User: A phenylalanine sits between a glycine and an aspartate in a loop near the target's N terminus. The target is a thioesterase domain-containing protein from Chloroflexota, possibly just one domain, and the binder is a 94-residue minibinder.

Target: MSDQDQDESLNNQNDGFDASLQGAPPFAALLGIYEGISADGVGTARMPIREYHLQDRGYVQGGLIVTLADYSYYLAVKSLLSPGQITVTVELKVNFLAGAREGELTATAKVVSGGRRIFVVEGDVSDDKGVIVARGLSTYLVSETRQ

Starting binder: NNELEIIYYNVYDPDDPEEGVRVLKQDKKRAERALAKVSNIKGSEELRKKLEEVIKEYEEMIEKAKKGEVSKEEFIELYKKYAKAIVKAIKLTQ

Predicted starting complex, target first:
């Protein structure tokens, strides 16, 4: 591992930092999610609002806002997993606080309580003017994969 | 590395200059909002300075992007600074 090539890879890995979207589920691309930061108990994701996100009254469909939020919660937990660990959502609640019609949505999340097997994550979804569109809390279970 | 190259193409789109400029402007805007949120928090001076540096670097990169002059290496270096600062701001502000 040389300073020219492998040190950069090691720095990304050692910083606990991933923004590549590599391994993201295919629906993230379908929805236009183009950024997913996972680091140090924090998850963020961004999605430009497109016509196909809108319900018949011209607001982003609530289920899509929940999907974006949940992805940010997953990224927050993922940043704390050891190799060979996986996580699944146990409980998720999101309150909608404002409508969203245009611009870009940002979901942010952080782990606020965690042990070996249970993480509690909180976060919000905001528009590009800083208005909080939704706020939520979720619980994740961590387990081992069969290697 | 493949991960770094993926970040470059996912976040900055070199094949669509208008989209690339838009994304850089959104990064800058997010950094500006983060700076505003942390400015009222005691002990945030180092983070504020980092965010100010990141914002200035995005201003310069946006102008390069309008000319088609953004290099992959320059973008990745700036994006790393940006992402680390954003993570710290989120942890600090809840």
């Amino acid at each position: 591992m040389s300073d020219q090539d492998q040190d950069e890879s090691l720095n990304n890995q050692n910083d606990g930092f991933d923004a590549s979207l590599q391994g993201a589920p295919p629906f993230a691309a379908l929805l236009g999610i183009y950024e997913g930061i996972s680091a140090d108990g924090v998850g963020t994701a961004r999605m430009p609002i497109r016509e196909y996100h809108l319900q018949d009254r011209g607001y982003v469909q609530g289920g899509l806002i929940v999907t974006l939020a949940d992805y940010s919660y997953y990224l927050a937990v993922k940043s704390l997993l050891s190799p060979g660990q996986i996580t699944v959502t146990v409980e998720l609640k999101v309150n909608f606080l404002a409508g969203a019609r245009e611009g870009e949505l940002t979901a942010t999340a952080k782990v606020v309580s965690g042990g070996r097997r249970i993480f509690v994550v909180e976060g919000d979804v905001s528009d590009d003017k800083g208005v909080i569109v939704a706020r939520g809390l979720s619980t994740y279970l961590v387990s081992e994969t069969r290697q | 590395n493949n991960e770094l190259e993926i970040i470059y193409y996912n976040v900055y789109d070199p094949d669509d200059p208008e989209e690339g400029v838009r994304v850089l402007k959104q990064d800058k805007k997010r950094a500006e909002r983060a700076l505003a949120k942390v400015s009222n928090i005691k002990g945030s001076e180092e983070l504020r300075k980092k965010l100010e540096e990141v914002i200035k670097e995005y201003e310069e990169m946006i102008e390069k992007a309008k000319k088609g002059e953004v290099s992959k290496e320059e973008f990745i270096e700036l994006y790393k600074k940006y992402a680390k600062a954003i993570v710290k701001a989120i942890k600090l502000t809840q």

How do they meet?

Model: Every structure and outcome here comes from computation, with nothing measured. That phenylalanine, target Phe17, lies against the binder's third helix, which also reaches target Val42 and Lys110. The binder's first helix faces target Glu35, Arg46, Glu104 and Asp128, and its first strand touches target Ala19 and Gln22. Substitutions are always in the binder, and each mutant is built on and compared with the best design so far.

User: What about Gln26 to Tyr with Ala83 to Ile? Gln26 rests against target Glu104 and hydrogen-bonds to Asp128, while Ala83 touches target Phe17.

Model: The mutant ranks far worse, and no reliable binding mode emerges. Both replacements are bulkier, so crowding is plausible, but either could be responsible.

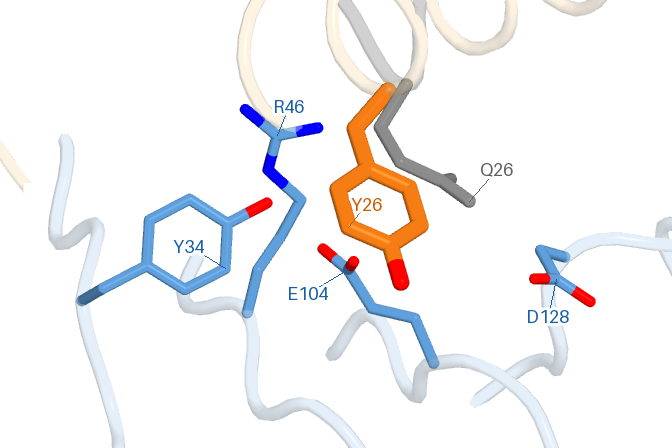
Gln26 to Tyr overlaid on the earlier pose near target Glu104 and Asp128, with the old side chain gray, the new one orange and target residues blue. Dashes in these pictures mark polar contacts in a single prediction; a bond that most other predictions lack is treated as absent in the text.

User: And Val23 to Ile with Gln94 to Tyr? Val23 lies on target Tyr34, and the terminal Gln94 on target Lys110.

Model: Predicted binding is weaker. Tyr94 contacts target Thr108 and Lys110 and hydrogen-bonds to Asp124, but Ile23 only grazes target Arg46. The binder shifts, losing the links from Gln26 to target Asp128 and Asp27 to target Arg46, which may outweigh the gains.

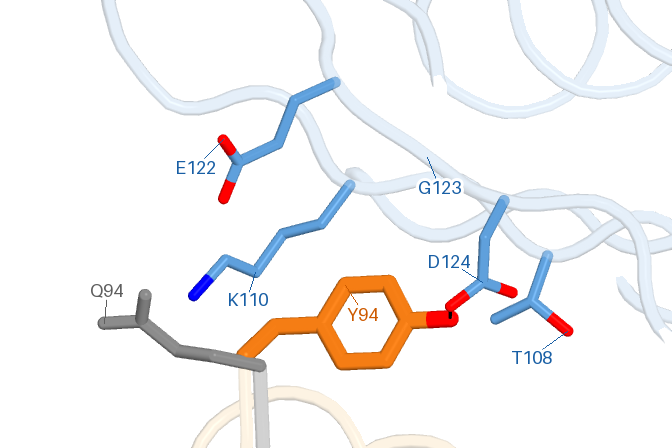
Gln94 to Tyr near target Thr108, Lys110 and Asp124.

User: Arg30, in the first helix, forms a salt bridge with target Glu35 and a hydrogen bond with Thr44. What if Arg30 to Ser joins Gln94 to Glu?

Model: This ranks much worse, with no dependable pose. Serine is probably too short to reach those partners, though the added charge at position 94 could also matter.

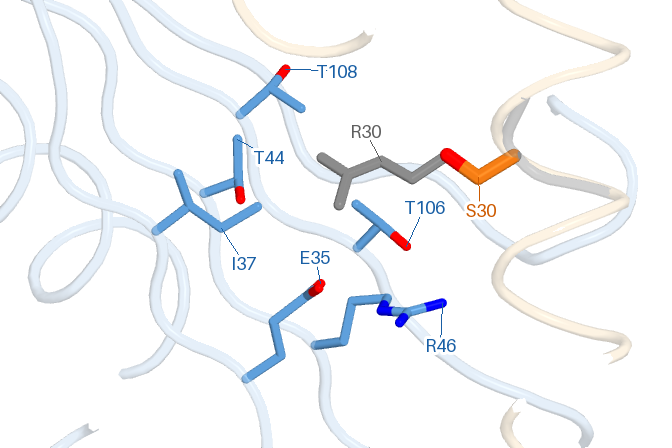
Arg30 to Ser overlaid on the earlier pose near target Glu35, Thr44 and Arg46.

User: How about Arg30 to Met, Arg33 to Lys and Ala83 to Phe? Arg33 hydrogen-bonds to the backbone of target Asp128 and touches Gly130.

Model: Predicted binding is far weaker, and the binder's placement is uncertain. Methionine cannot form Arg30's salt bridge, and phenylalanine may crowd position 83, but these effects cannot be separated.

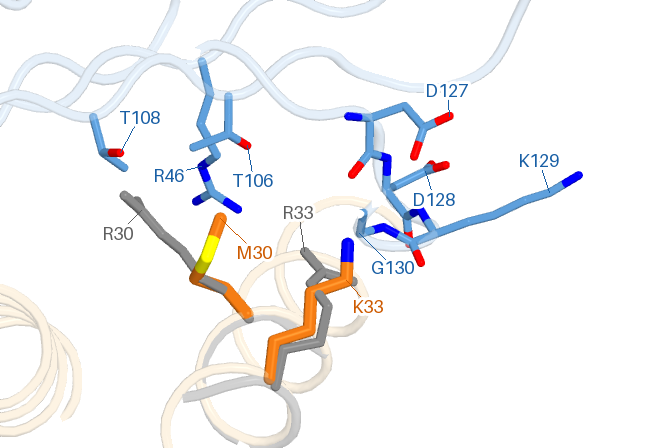
Arg30 to Met and Arg33 to Lys overlaid on the earlier pose near target Arg46 and Asp128.

User: What do Asn10 to Tyr and Lys80 to Val do? Loop residue Asn10 brushes target Leu21 and Tyr34, and helical Lys80 brushes target Asn12.

Model: The pair ranks far worse and leaves no trustworthy pose. Such faint original contacts don't explain it, although valine generally suits a helix less well than lysine.

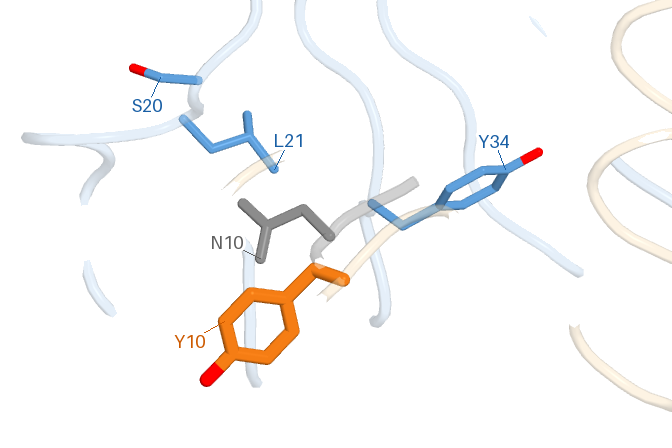
Asn10 to Tyr overlaid on the earlier pose near target Leu21 and Tyr34.

User: Consider Tyr9 to Glu, Asn10 to Phe and Arg33 to Leu. Tyr9, in the first strand, has no consistent partner, while Arg33 sits by target Asp128.

Model: This mutant ranks better and becomes the best design so far. Leu33 lies along target Asp128, Lys129 and Gly130, while Glu9 and Phe10 touch the target only lightly. The binder repositions: Ala83 leaves target Phe17, and Glu5 gains a backbone hydrogen bond with target Ser38 and a salt bridge with Lys78. That strand pairing may be the benefit, but no single substitution can be credited.

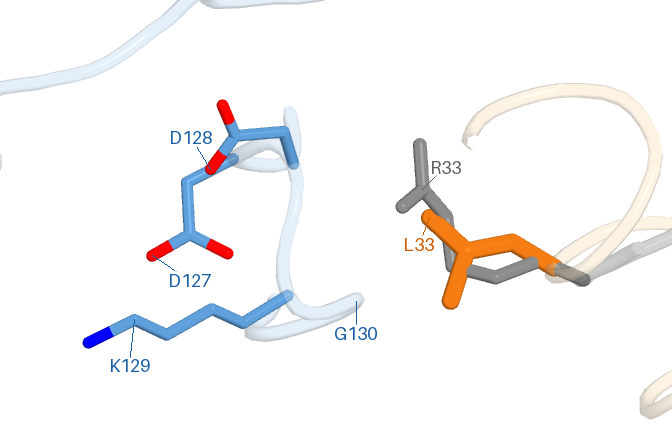
Arg33 to Leu near target Asp128, Lys129 and Gly130.

User: Then Glu5 to Asp, Glu9 to Gln and Pro14 to Ile? Glu5 holds target Ser38 and Lys78, Glu9 grazes target Gln22 and Tyr34, and loop residue Pro14 lacks a regular partner.

Model: Predicted binding becomes much weaker, without a credible pose. Aspartate is shorter and less suited to strands than glutamate, so it may loosen the pairing. Losing proline could also relax the loop.

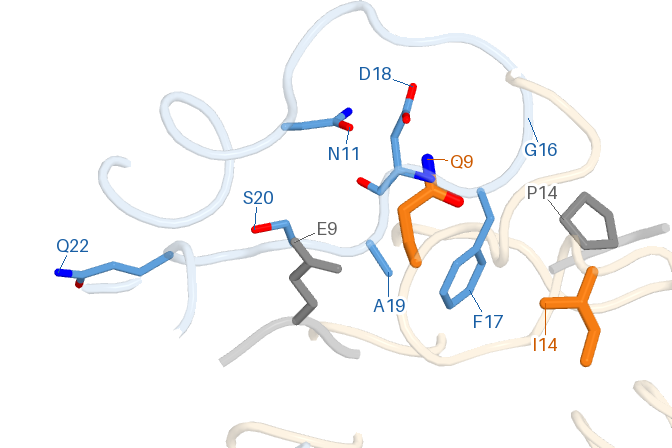
Glu9 to Gln and Pro14 to Ile overlaid on the earlier pose near target Phe17 and Gln22.

User: What about Glu9 to Asn with Lys91 to Ala? Lys91, late in the third helix, lies against target Val42 and forms a salt bridge with Asp40.

Model: It ranks far worse. In a shifted pose, Asn9 hydrogen-bonds to target Gln22, Ile33 and Tyr34, while Ala91 keeps only a backbone bond to target Lys110. The lost salt bridge and packing may cost more than the new bonds supply.

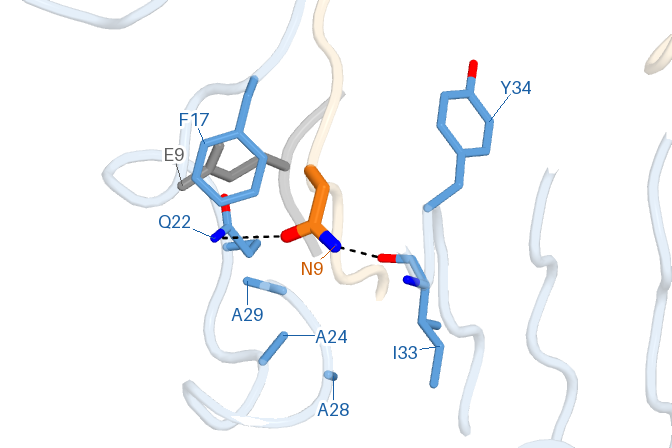
Glu9 to Asn near target Gln22, Ile33 and Tyr34.

User: And Asp27 to Thr with Arg30 to Lys? Asp27 pairs with target Arg46, though close to Glu35. Arg30 now touches target Thr106, near the like-charged Arg46.

Model: The ranking is much worse, and the pose is unresolved. A possible reason is that threonine gives up the salt bridge while lysine keeps a positive charge beside target Arg46.

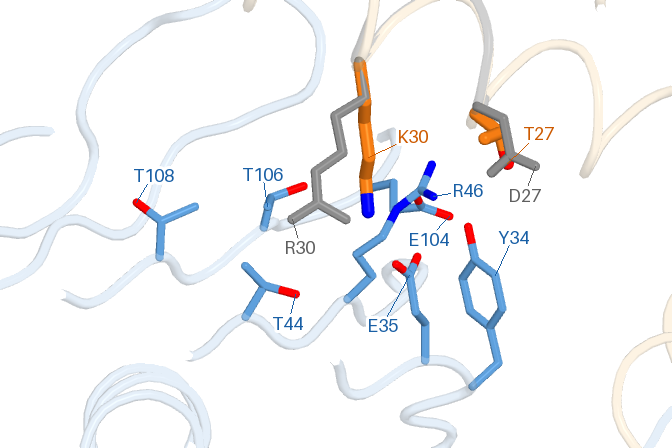
Arg30 to Lys and Asp27 to Thr overlaid on the earlier pose near target Glu35, Arg46 and Thr106.

User: How do Tyr12 to Phe and Arg22 to Leu fare? Tyr12 is in a loop without lasting target contact. Arg22, in the first helix, pairs with target Glu104 near Arg50.

Model: Far weaker binding is predicted, with no convincing placement. Leucine cannot pair with target Glu104, which is the likelier cause, though Tyr12's hydroxyl might matter too.

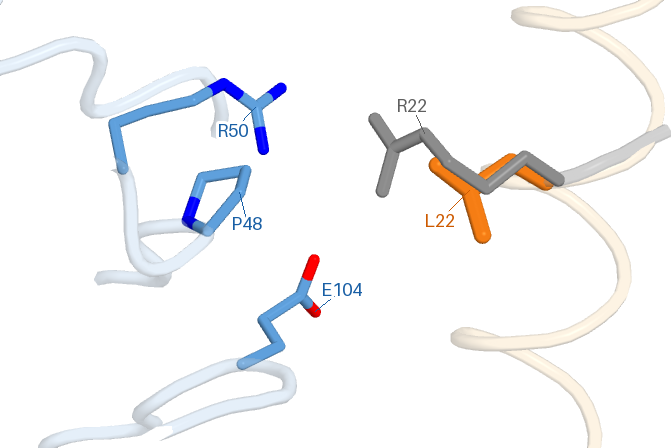
Arg22 to Leu overlaid on the earlier pose near target Pro48, Arg50 and Glu104.

User: What of Glu3 to Lys with Ile76 to Trp? Glu3 skims target Ser38, Ala39 and Asp40, and Ile76, in the third helix, skims target Asp7.

Model: The mutant ranks about the same and is not carried forward. Lys3 stays peripheral. Trp76 settles against target Leu10 and Leu21, but Ala83 loses a contact with target Ile37, so gain and loss may cancel.

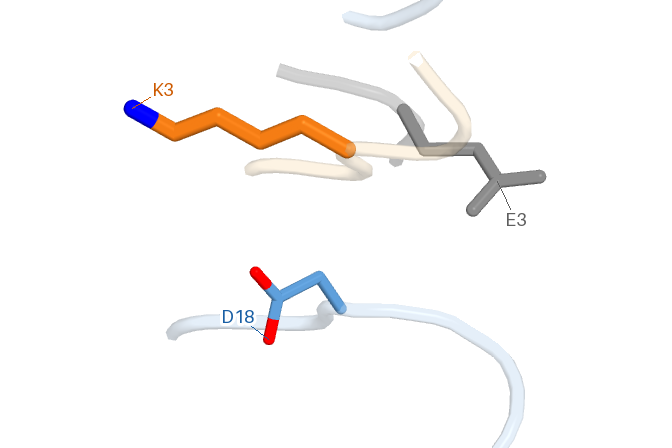
Glu3 to Lys near target Asp18.

User: Suppose Glu5 to Asp comes with Lys80 to Glu and Ile90 to Ser. Lys80 now has no regular partner, while Ile90, in the third helix, covers target Val42 and Thr108.

Model: Predicted binding is far weaker, and no pose can be trusted. Serine would strip away hydrophobic packing, and aspartate may again unsettle the strand, but neither is tested alone.

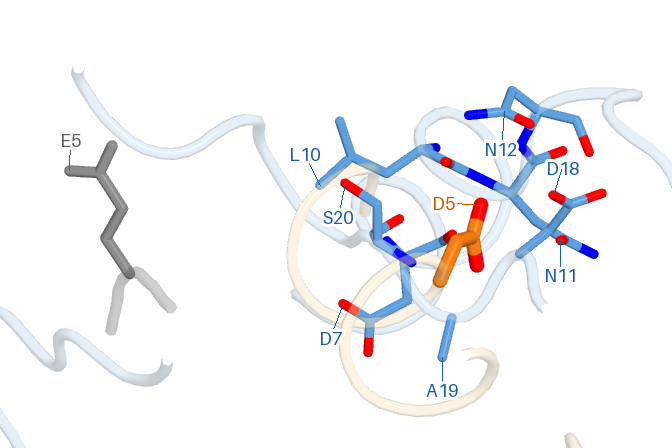
Glu5 to Asp overlaid on the earlier pose near target Asn12, Asp18 and Ala19.

User: And Ile7 to Glu with Ile90 to Asp? Ile7, in the first strand, shares a backbone hydrogen bond with target Gly36.

Model: That ranks worse. The pose moves, with Glu7 keeping the backbone bond, touching target Leu75 and forming a salt bridge with Lys78. Asp90 retains target Thr108 but loses Val42, suggesting that a polar side chain suits this patch poorly.

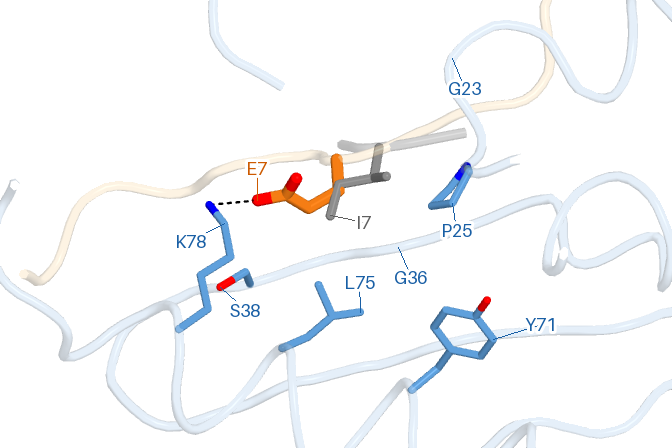
Ile7 to Glu near target Gly36, Leu75 and Lys78.

User: What happens with Arg30 to Gln and Tyr79 to His? Arg30 sits by target Thr106 and Arg46, and Tyr79, in the third helix, hydrogen-bonds to target Glu35.

Model: Predicted binding is stronger, making this the best design so far. The pose adjusts, with Gln30 still on target Thr106 and His79 keeping the bond to target Glu35. Glutamine may help by removing repulsion from target Arg46 while remaining long and polar, unlike serine or methionine. Histidine could contribute as well.

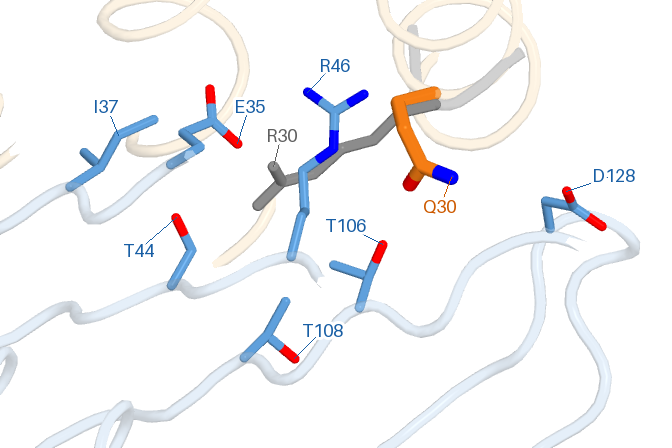
Arg30 to Gln near target Arg46 and Thr106.

User: How about Phe10 to Trp with Glu19 to Ile? Phe10 now shares a backbone hydrogen bond with target Tyr34, and Glu19, in the first helix, pairs with target Arg50.

Model: This one ranks worse. Trp10 merely grazes target Ser20 and Tyr34, Ile19 has no stable partner, and Leu33 slips off target Lys129. Losing either the backbone bond or the salt bridge could account for it.

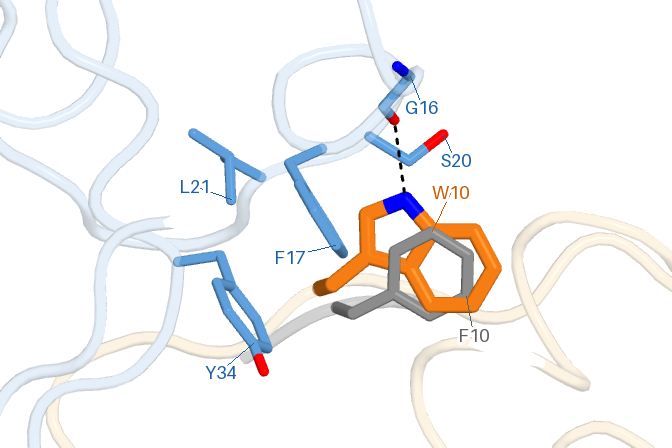
Phe10 to Trp near target Ser20 and Tyr34.

User: And Asp13 to Asn with Glu19 to Asp? Loop residue Asp13 makes no consistent target contact, whereas Glu19 reaches target Arg50.

Model: Binding is predicted to be much weaker. Neither new residue holds the target, and the binder shifts, breaking Glu5's links to target Ser38 and Lys78 and Ile7's to target Gly36. Aspartate may be too short for target Arg50, so charge alone seems insufficient.

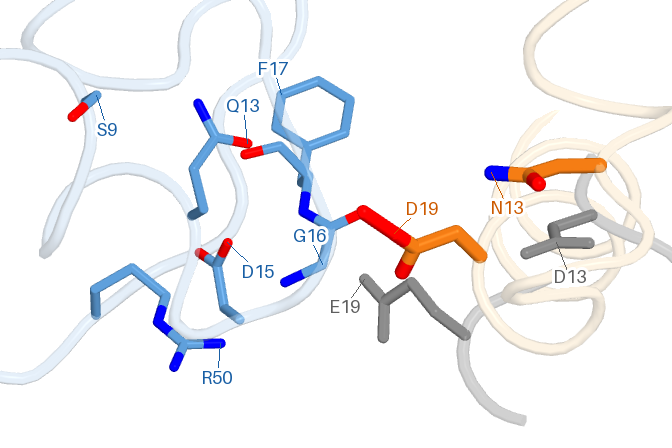
Glu19 to Asp and Asp13 to Asn near target Asp15, Phe17 and Arg50.

User: What about Asn2 to Asp with Phe75 to Trp? Asn2 brushes target Ser79, and Phe75, in the third helix, has no regular target partner.

Model: The mutant ranks better and takes over as the best design so far. Asp2 makes no lasting contact, while Trp75 reaches target Phe17. The larger ring plausibly adds aromatic packing, although it is not tested alone and Ile7 and Tyr8 give up some contacts.

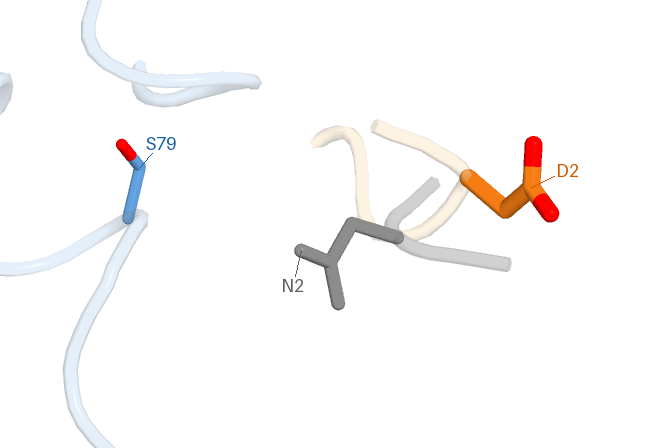
Asn2 to Asp near target Ser79.

User: And Glu5 to Arg with Lys91 to Leu? These currently form salt bridges with target Lys78 and Asp40, respectively.

Model: It ranks far worse. Arg5 keeps the backbone bond to target Ser38 and Leu91 still touches target Val42, but both salt bridges vanish, as does some of Tyr8's packing. The lost charge pairing is a likely cause.

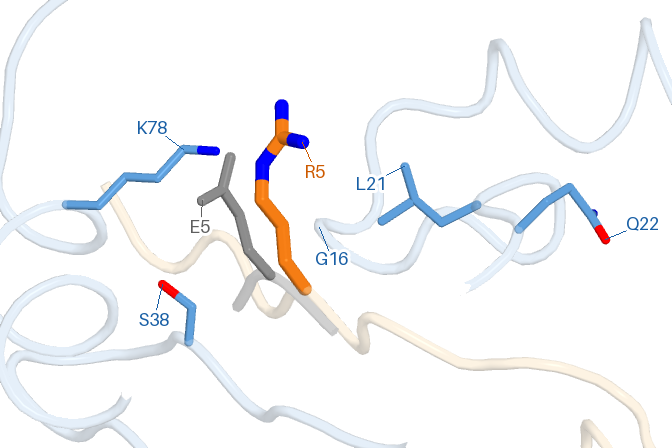
Glu5 to Arg near target Ser38 and Lys78.

User: Which design is best overall, and what does this target want?

Model: The best carries Asn2 to Asp, Tyr9 to Glu, Asn10 to Phe, Gln30 in place of Arg30, Arg33 to Leu, Phe75 to Trp and Tyr79 to His. It ranks far better than the start, with a confidently predicted interface.

Final binder: NDELEIIYEFVYDPDDPEEGVRVLKQDKKQAELALAKVSNIKGSEELRKKLEEVIKEYEEMIEKAKKGEVSKEEWIELHKKYAKAIVKAIKLTQ

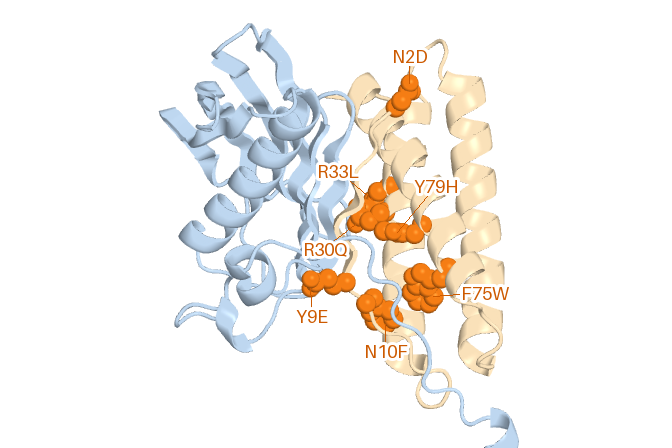
The final complex, with the target pale blue, the binder pale orange and side chains that differ from the start as orange spheres.

The predictions favor a binder strand whose backbone pairs with the target, through Glu5, Ile7 and Glu9 to target Ser38, Gly36 and Tyr34. Binder Tyr8, Phe10 and Tyr12 add backbone bonds along the loop containing target Phe17, whose ring is met by binder Val70, Lys72 and Trp75. Hydrophobic side chains are favored at binder positions 87 and 90 over target Val42, and leucine fits at 33 beside target Gly130.

They also favor complementary charges: binder Glu5 with target Lys78, Arg22 with target Glu104, Asp27 with target Arg46 and Lys91 with target Asp40. Glutamate is preferred at 19, though its bridge to target Arg50 is absent from the final model. Binder Gln26, Gln30 and His79 supply hydrogen bonds to target Asp128, Thr106 and Glu35.

The predictions argue against shortening or removing those charged side chains, positive charge at 30, polar residues at 90 and bulk at 83. Because every mutant combines substitutions, each preference remains an inference.